Scientist: The target is the bacterial flagellar hook-basal body protein FliE: MEKPAVGNKVSEGMPKSFSAFLQDALNHVNDLHKQADAAAAELAAGKAIDLHQVVIASEKAGIATQLTLQVRNKVMEAYQEIMRMQV

The starting binder is a nanobody: DVQLQESGGGSVQAGGSLTLSCTASGLFVSFLITGWYRQAPGKERELIATIAGGSLTKYKDSVQGRFIITRDNTGDNTKSTVTLQMNRLKPEDTAVYYCNTKNLLTDERTWGQGTRVTVSS

Predicted complex (target, then binder):
């Protein structure tokens, strides 16, 4: 099974604006995971946090996990839609 | 779901400038495609500018070089403000301007209420 390198063709033949958008979307997904980790750590440490915030952060992280494999497809879809627009 | 708030607009003399704003609130505002449409009296609504992400933009030829669409996301990506800077305005730019978002996660579109822009000769 080939894991390395070969699957990372996102930037080949794509304009820089697409790559920037993809990187922003991936950073957003990573930030949601970090938020969930931080909320759980604060709760575990007994900090005065709202349990509601932990639940919200968990839901965000769950959605982000579902999107991790689909982020490129979603960004590609947006790129194609904008390029197709009759402006 | 995504909620939109438009602001800006008004009356200006030809050659002047105006700025329209469209603020979207939601969980994943980075996955919104935002466009500005306009509808002049007696004409069909037309798309004039669109933005995805921070820099993926496209403009209608009639506004290219005069209008600038930008996006600024805040609140850990829960709020997105898209701005349309309209420069060197002409009387033919007179219309009601609408903000529209498409949510890539849900495929749902949301329209703003519309903002009147009047450009006098």
């Amino acid at each position: 099974m080939e894991k390395p390198a070969v699957g990372n063709k996102v930037s080949e033949g794509m304009p820089k604006s697409f790559s920037a958008f993809l990187q922003d979307a991936l950073n957003h997904v990573n930030d949601l995971h970090k938020q969930a980790d931080a909320a759980a750590a604060e709760l575990a440490a007994g900090k005065a946090i709202d349990l509601h915030q932990v639940v919200i952060a968990s839901e965000k992280a769950g959605i982000a996990t579902q999107l991790t494999l689909q982020v490129r497809n979603k960004v590609m879809e947006a790129y194609q839609e904008i390029m197709r627009m009759q402006v | 779901d995504v909620q939109l708030q438009e602001s800006g607009g008004g009356s200006v003399q030809a050659g002047g400038s105006l700025t329209l704003s469209c603020t979207a609130s939601g969980l994943f505002v980075s996955f919104l495609i935002t466009g500005w449409y306009r509808q002049a009296p007696g004409k069909e609504r037309e798309l004039i500018a669109t933005i995805a992400g921070g820099s993926l933009t496209k403009y209608k030829d009639s506004v290219q070089g005069r209008f600038i669409i930008t996006r600024d996301n805040t609140g850990d990506n829960t709020k997105s403000t898209v701005t349309l800077q309209m420069n060197r305005l002409k009387p033919e730019d007179t219309a009601v301007y609408y903000c529209n978002t498409k949510n890539l996660l849900t495929d749902e579109r949301t329209w703003g209420q519309g903002t009147r822009v009047t450009v006098s000769s």

How does it sit?

Colleague: Every structure and outcome here is computed, and none is measured. Numbering runs sequentially along each chain, without an antibody scheme. CDR1 lies against FliE's helices, including His28, Leu32, Ile63 and Leu67. CDR2 reaches Phe21, Ile82 and the C-terminal tail, while CDR3 meets Leu67, Lys74 and Glu81. Each mutant is built on the incumbent, the best design so far, and compared with it.

Scientist: In CDR3, Leu105 rests on FliE's Leu67. Does L105R strengthen or weaken the complex?

Colleague: It's predicted to strengthen it, so this mutant becomes the incumbent. Arg105 keeps Leu67 and adds the target's Ile63 and Gln66. Its long aliphatic stem probably covers more of that helix.

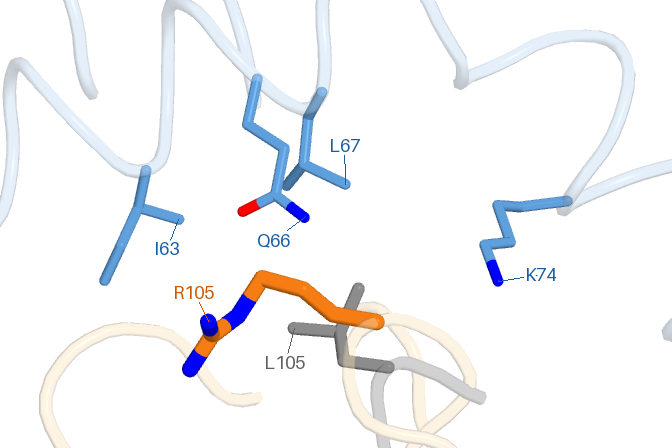
L105R beside target Ile63, Gln66 and Leu67, with the old side chain gray, the new one orange and target residues blue. These views use one predicted model apiece and draw its polar contacts as dashes; some don't hold up in repeat predictions, and the text doesn't count them.

Scientist: CDR2's Thr50 touches FliE's Met85, and CDR3's Lys102 pairs with its Glu77 and Glu81. How would you describe the impact of T50N with K102R?

Colleague: Positive, by prediction, and both carry forward. Asn50 shifts to Ile82, Arg102 keeps the salt bridges, and the binder's Asp61 meets FliE's Val87. Arginine may bridge the acids better, but neither mutation can be credited alone.

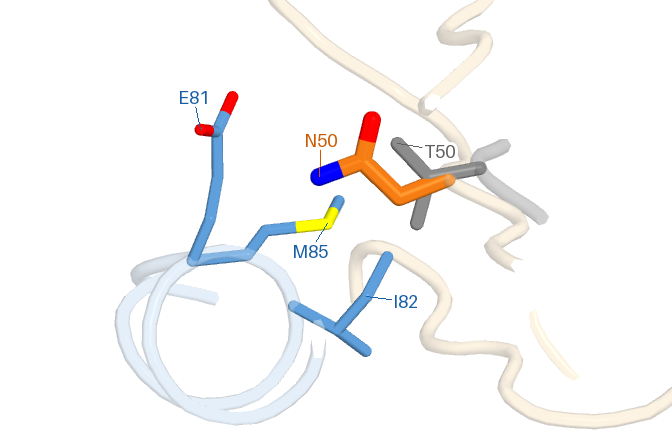
T50N near target Glu81, Ile82 and Met85.

Scientist: Arg105 lies along FliE's Ile63, Gln66 and Leu67, with a backbone hydrogen bond to Gln66. Does R105Y bind less well than the incumbent?

Colleague: Yes, less well in the model. Tyrosine hydrogen-bonds to Gln66 and keeps Leu67 but misses Ile63, and the binder's Phe28 loses His28 and Leu32. A rigid ring may follow this surface less easily.

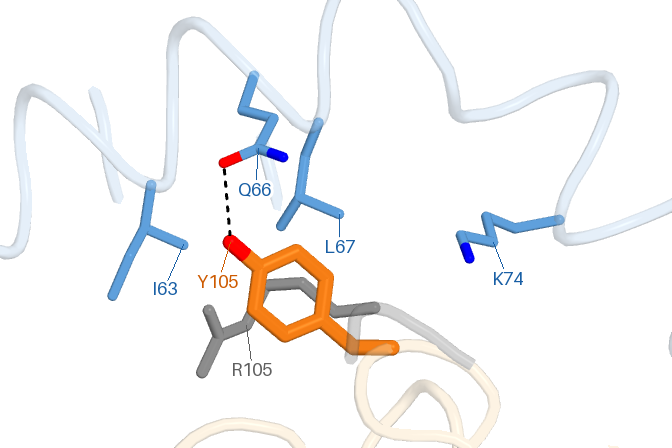
R105Y beside target Ile63, Gln66 and Leu67.

Scientist: CDR1's Phe28 sits among FliE's His28, Leu32, Ile63 and Leu67, and CDR2's Ala52 touches its Phe21 and Ile82. Do F28L and A52T strengthen or weaken the complex?

Colleague: They're predicted to weaken it greatly, leaving no reliable pose. Leucine might underfill the ring's site, or threonine might crowd alanine's.

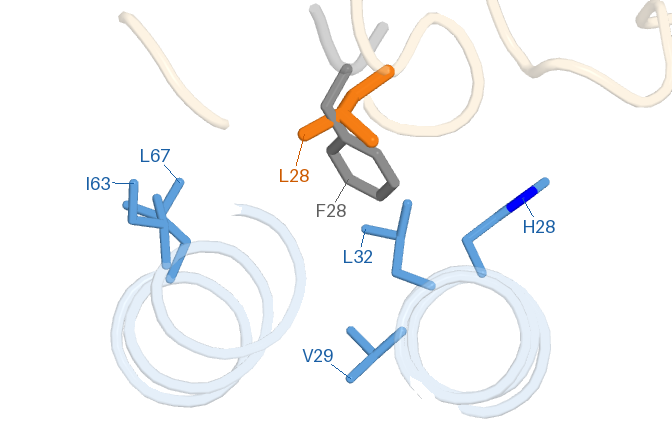
F28L among target His28, Leu32, Ile63 and Leu67.

Scientist: In CDR1, Phe31 contacts FliE's Ala25, Val29, Leu67, Val71 and Lys74, while Ile33 contacts its Ala78 and Glu81. What's the impact of F31E with I33N?

Colleague: Strongly negative, most likely, as the model can't place the binder with confidence. Polar groups on this largely hydrophobic surface would probably shed water for little return.

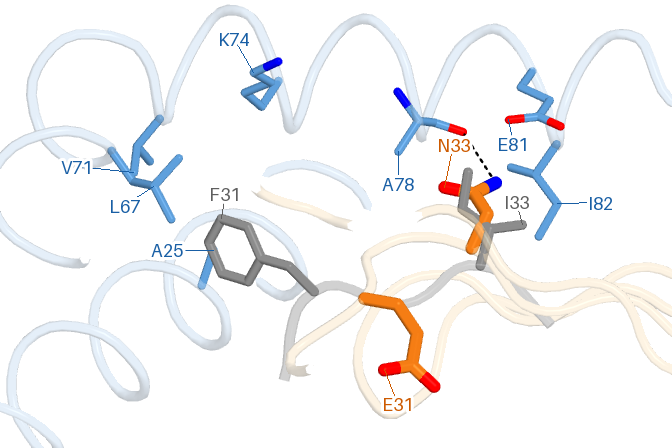
F31E and I33N near target Leu67, Val71, Ala78 and Glu81.

Scientist: Back to Arg105, spanning FliE's Ile63, Gln66 and Leu67. Does R105N bind less well?

Colleague: Yes, that's the prediction. Asparagine retains only Leu67, and the framework's Asn77 leaves FliE's His28. Like leucine and tyrosine, it misses Ile63, which suggests that flexible reach matters.

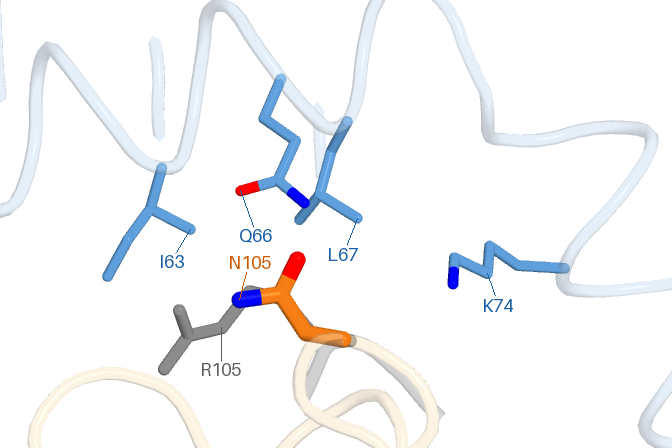
R105N beside target Ile63, Gln66 and Leu67.

Scientist: CDR1's Ser30 touches and hydrogen-bonds to FliE's His28. Does S30Y strengthen or weaken the complex?

Colleague: It strengthens the modelled complex and joins the incumbent. Tyr30 spreads over Phe21, Asp24, Ala25 and His28, hydrogen-bonding to Asp24 and the Ala25 backbone. A ring with a polar tip seems to suit this mixed surface, even though Arg105 gives up its backbone bond.

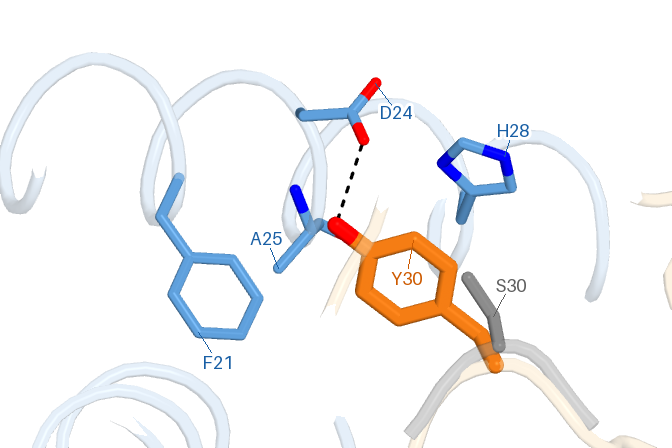
S30Y beside target Phe21, Asp24, Ala25 and His28.

Scientist: Tyr30 now covers that patch, and Ala52 touches FliE's Phe21 and Ile82. How would you describe Y30N with A52F?

Colleague: Very negative, by prediction, with no dependable pose. Losing one ring could strip away packing, and adding the other could cause crowding. I can't separate the two.

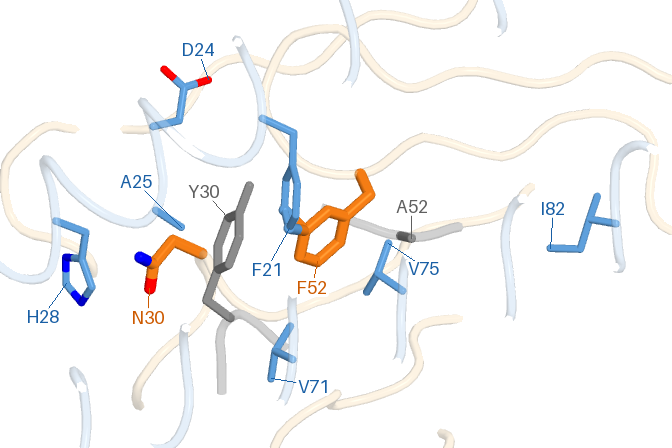
Y30N and A52F near target Phe21, Asp24, His28 and Ile82.

Scientist: CDR1's Leu27 lies against FliE's Ile56, Glu59 and Ile63. Does L27F bind less well than the incumbent?

Colleague: Yes, far less well in the prediction, which finds no convincing arrangement. Phenylalanine is hydrophobic too, so its size or flat shape is the likelier problem.

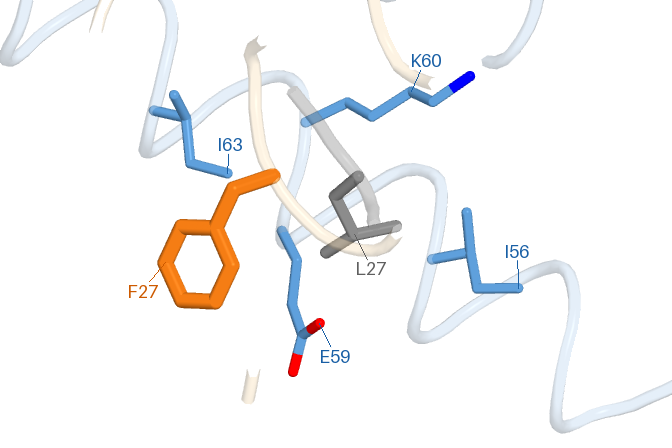
L27F overlaid on the incumbent's pose, near target Ile56, Glu59 and Ile63.

Scientist: CDR2's Tyr59 grazes FliE's Met85 and Val87. CDR3's Leu104 rests on its Glu77 and Ala78, with a backbone bond to Lys74. Do Y59S and L104R strengthen or weaken the complex?

Colleague: The model has them weakening it sharply, and the pose becomes uncertain. Arginine may fit poorly over Ala78 despite the nearby acids, or Tyr59 may support the nanobody's own fold.

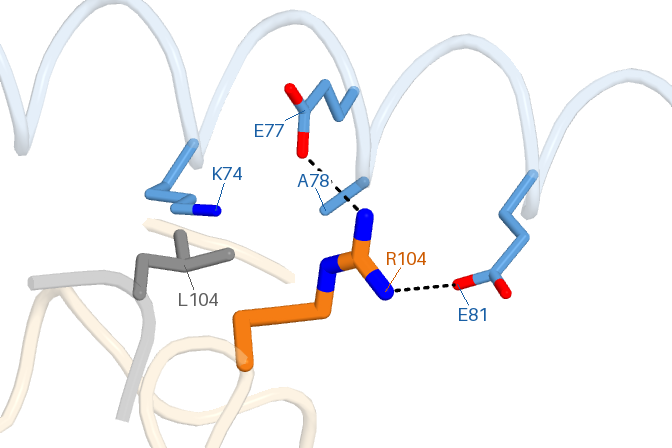
L104R near target Lys74, Glu77, Ala78 and Glu81.

Scientist: Tyr30 has its patch around FliE's Asp24, and CDR2's Leu56 contacts Phe21, Tyr79 and Ile82. What's the impact of Y30G with L56Y?

Colleague: Strongly negative, most likely. Gly30 only brushes His28, and Tyr56 keeps Tyr79 and Ile82 but loses Phe21. Removing Tyr30's packing and hydrogen bonds is a plausible cause, though position 56 may contribute.

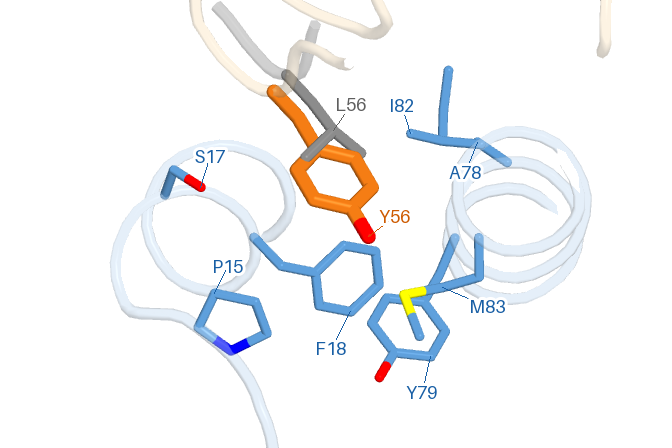
L56Y near target Ser17, Tyr79 and Ile82.

Scientist: In CDR2, Gly53 skims FliE's Phe21 and Gly54 its Asp24. Does the G53S, G54R mutant bind less well?

Colleague: No, it's predicted to bind better, and both mutations stay. Ser53 settles against Phe21, while Arg54 finds no lasting partner. The binder's Lys58 and Asp61 gain hydrogen bonds to the backbone of FliE's Met85 and Val87. Replacing glycines may steady the loop, but neither change is isolated.

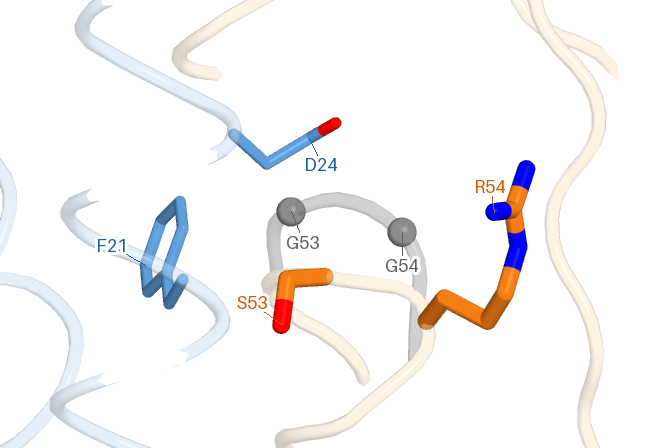
G53S and G54R near target Phe21 and Asp24.

Scientist: Asn50 touches FliE's Ile82 and Met85, and Tyr59 just reaches its tail. Do N50D and Y59K strengthen or weaken the complex?

Colleague: They're expected to weaken it severely, and no trustworthy pose emerges. Aspartate would put a charge against hydrophobic residues near FliE's Glu81, though losing Tyr59 could also matter.

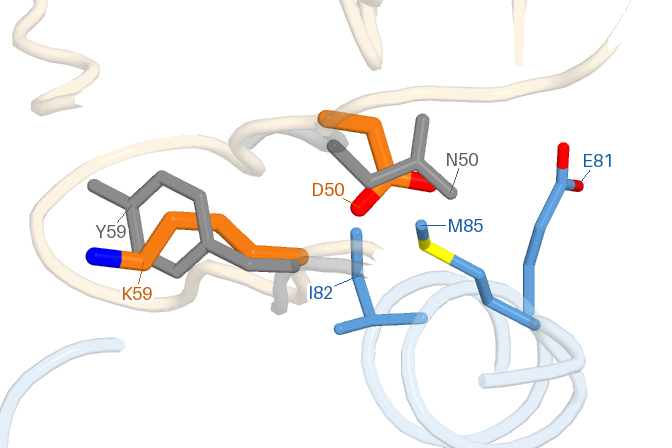
N50D and Y59K overlaid on the incumbent's pose, near target Glu81, Ile82 and Met85.

Scientist: Leu27 now contacts FliE's Glu59 and Ile63, and Leu56 its Phe21, Tyr79 and Ile82. How would you describe L27I with L56Y?

Colleague: Negative, by prediction. Ile27 trades Glu59 for Ile56. Tyr56 leaves Tyr79 and Ile82 to hydrogen-bond with the Ser17 and Phe21 backbone, while the binder's Lys58 loses its bonds to Met83 and Met85. The looser hold on the tail may outweigh those gains.

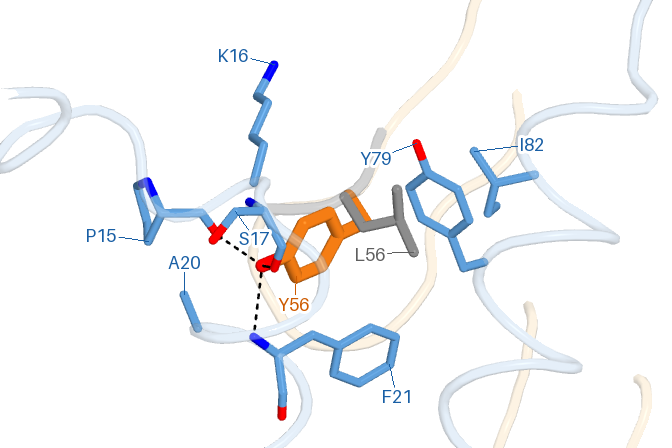
L56Y near target Ser17, Phe21, Tyr79 and Ile82.

Scientist: Ser53 sits against FliE's Phe21. Does S53I bind less well than the incumbent?

Colleague: Yes, much less well in the model. Isoleucine keeps Phe21 and adds Ala78, but the binder's Tyr30 and Ala52 both lose Phe21, and Tyr30 loses its bond to Ala25. The extra bulk apparently displaces useful neighbors.

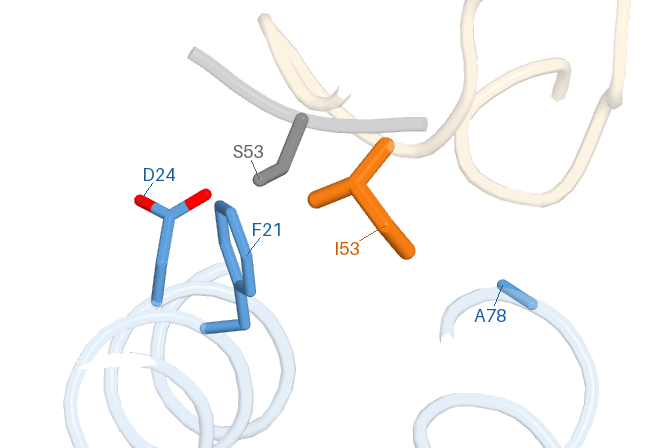
S53I near target Phe21, Asp24 and Ala78.

Scientist: Ile33 rests on FliE's Ala78 and Glu81, and Tyr59 is at the tail's edge. Do I33E and Y59I strengthen or weaken the complex?

Colleague: They greatly weaken the predicted complex, which has no credible pose. Glu33 would probably repel Glu81. Still, every mutant that replaces Tyr59 has fared badly, always alongside another mutation, so the cause remains open.

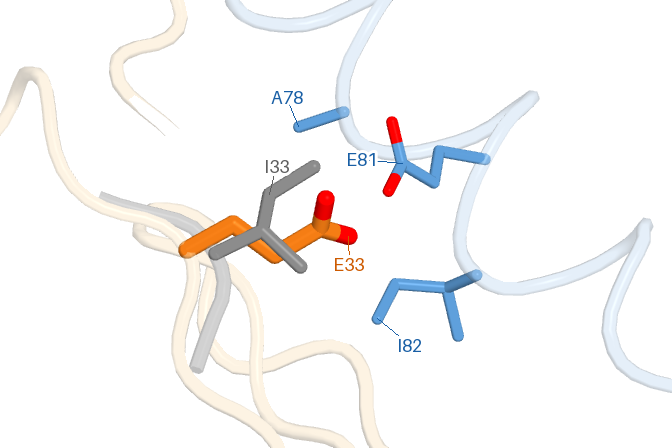
I33E overlaid on the incumbent's pose, near target Ala78, Glu81 and Ile82.

Scientist: Leu56 contacts FliE's Phe21, Tyr79 and Ile82, and Arg105 now contacts its Ile63 and Gln66. What's the impact of L56F with R105M?

Colleague: Very negative, most likely. Phe56 loses Phe21 while adding Ser17 and Met83, and Met105 swaps Ile63 for Leu67. Missing Ile63 fits the earlier pattern, but these contacts don't explain so large a drop.

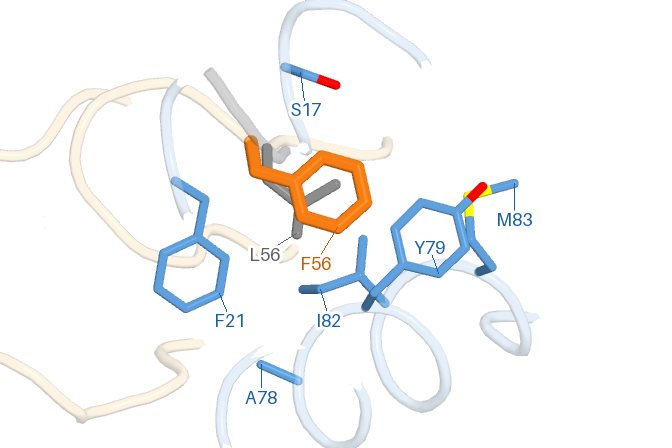
L56F near target Ser17, Phe21, Tyr79, Ile82 and Met83.

Scientist: Leu27 leans on FliE's Glu59 and Ile63. Does L27D bind less well?

Colleague: Yes, far less well, by prediction. Asp27 makes no stable contact, plausibly because it is short and repelled by Glu59. The binder's Arg105 also loses Ile63. Ser53 and Arg54 now engage FliE's Asp24, but that doesn't compensate.

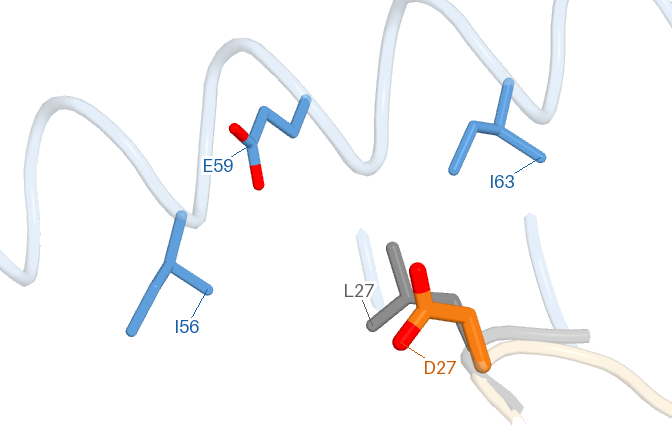
L27D near target Ile56, Glu59 and Ile63.

Scientist: Which design comes out best overall?

Colleague: The one carrying S30Y, T50N, G53S, G54R, K102R and L105R. It's predicted to bind far better than the start, with moderate confidence in the interface. Its sequence is: DVQLQESGGGSVQAGGSLTLSCTASGLFVYFLITGWYRQAPGKERELIANIASRSLTKYKDSVQGRFIITRDNTGDNTKSTVTLQMNRLKPEDTAVYYCNTRNLRTDERTWGQGTRVTVSS

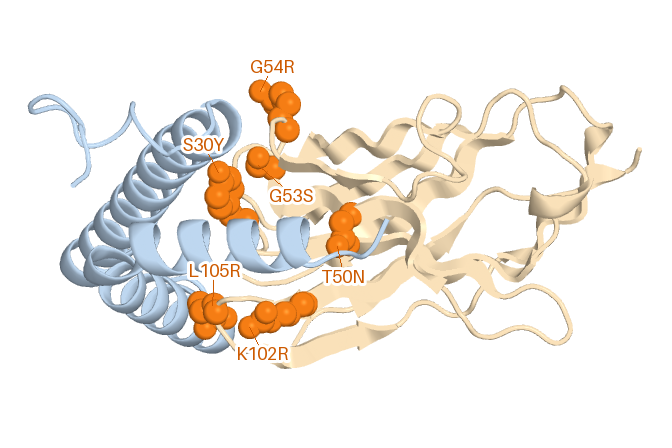
The final complex, with the target pale blue, the binder pale orange and side chains that differ from the start as orange spheres.

Scientist: So what does FliE want from a binder?

Colleague: The predictions favor a hydrophobic CDR1 face, with leucine at 27, phenylalanines at 28 and 31 and isoleucine at 33, plus tyrosine at 30 for packing and hydrogen bonds around FliE's Asp24. In CDR2, they favor small residues at 52 and 53 beside its Phe21, neutral asparagine at 50, leucine at 56, and Lys58 holding the tail's backbone. In CDR3, they favor leucine at 104, arginine at 102 facing its Glu77 and Glu81, and arginine at 105 reaching its Ile63.

They argue against a ring or an acid at 27, bulk at 53, and tyrosine or asparagine at 105. Acids at 31, 33 or 50, rings at 56 and replacing Tyr59 also look unfavorable, though that evidence comes only from paired mutations.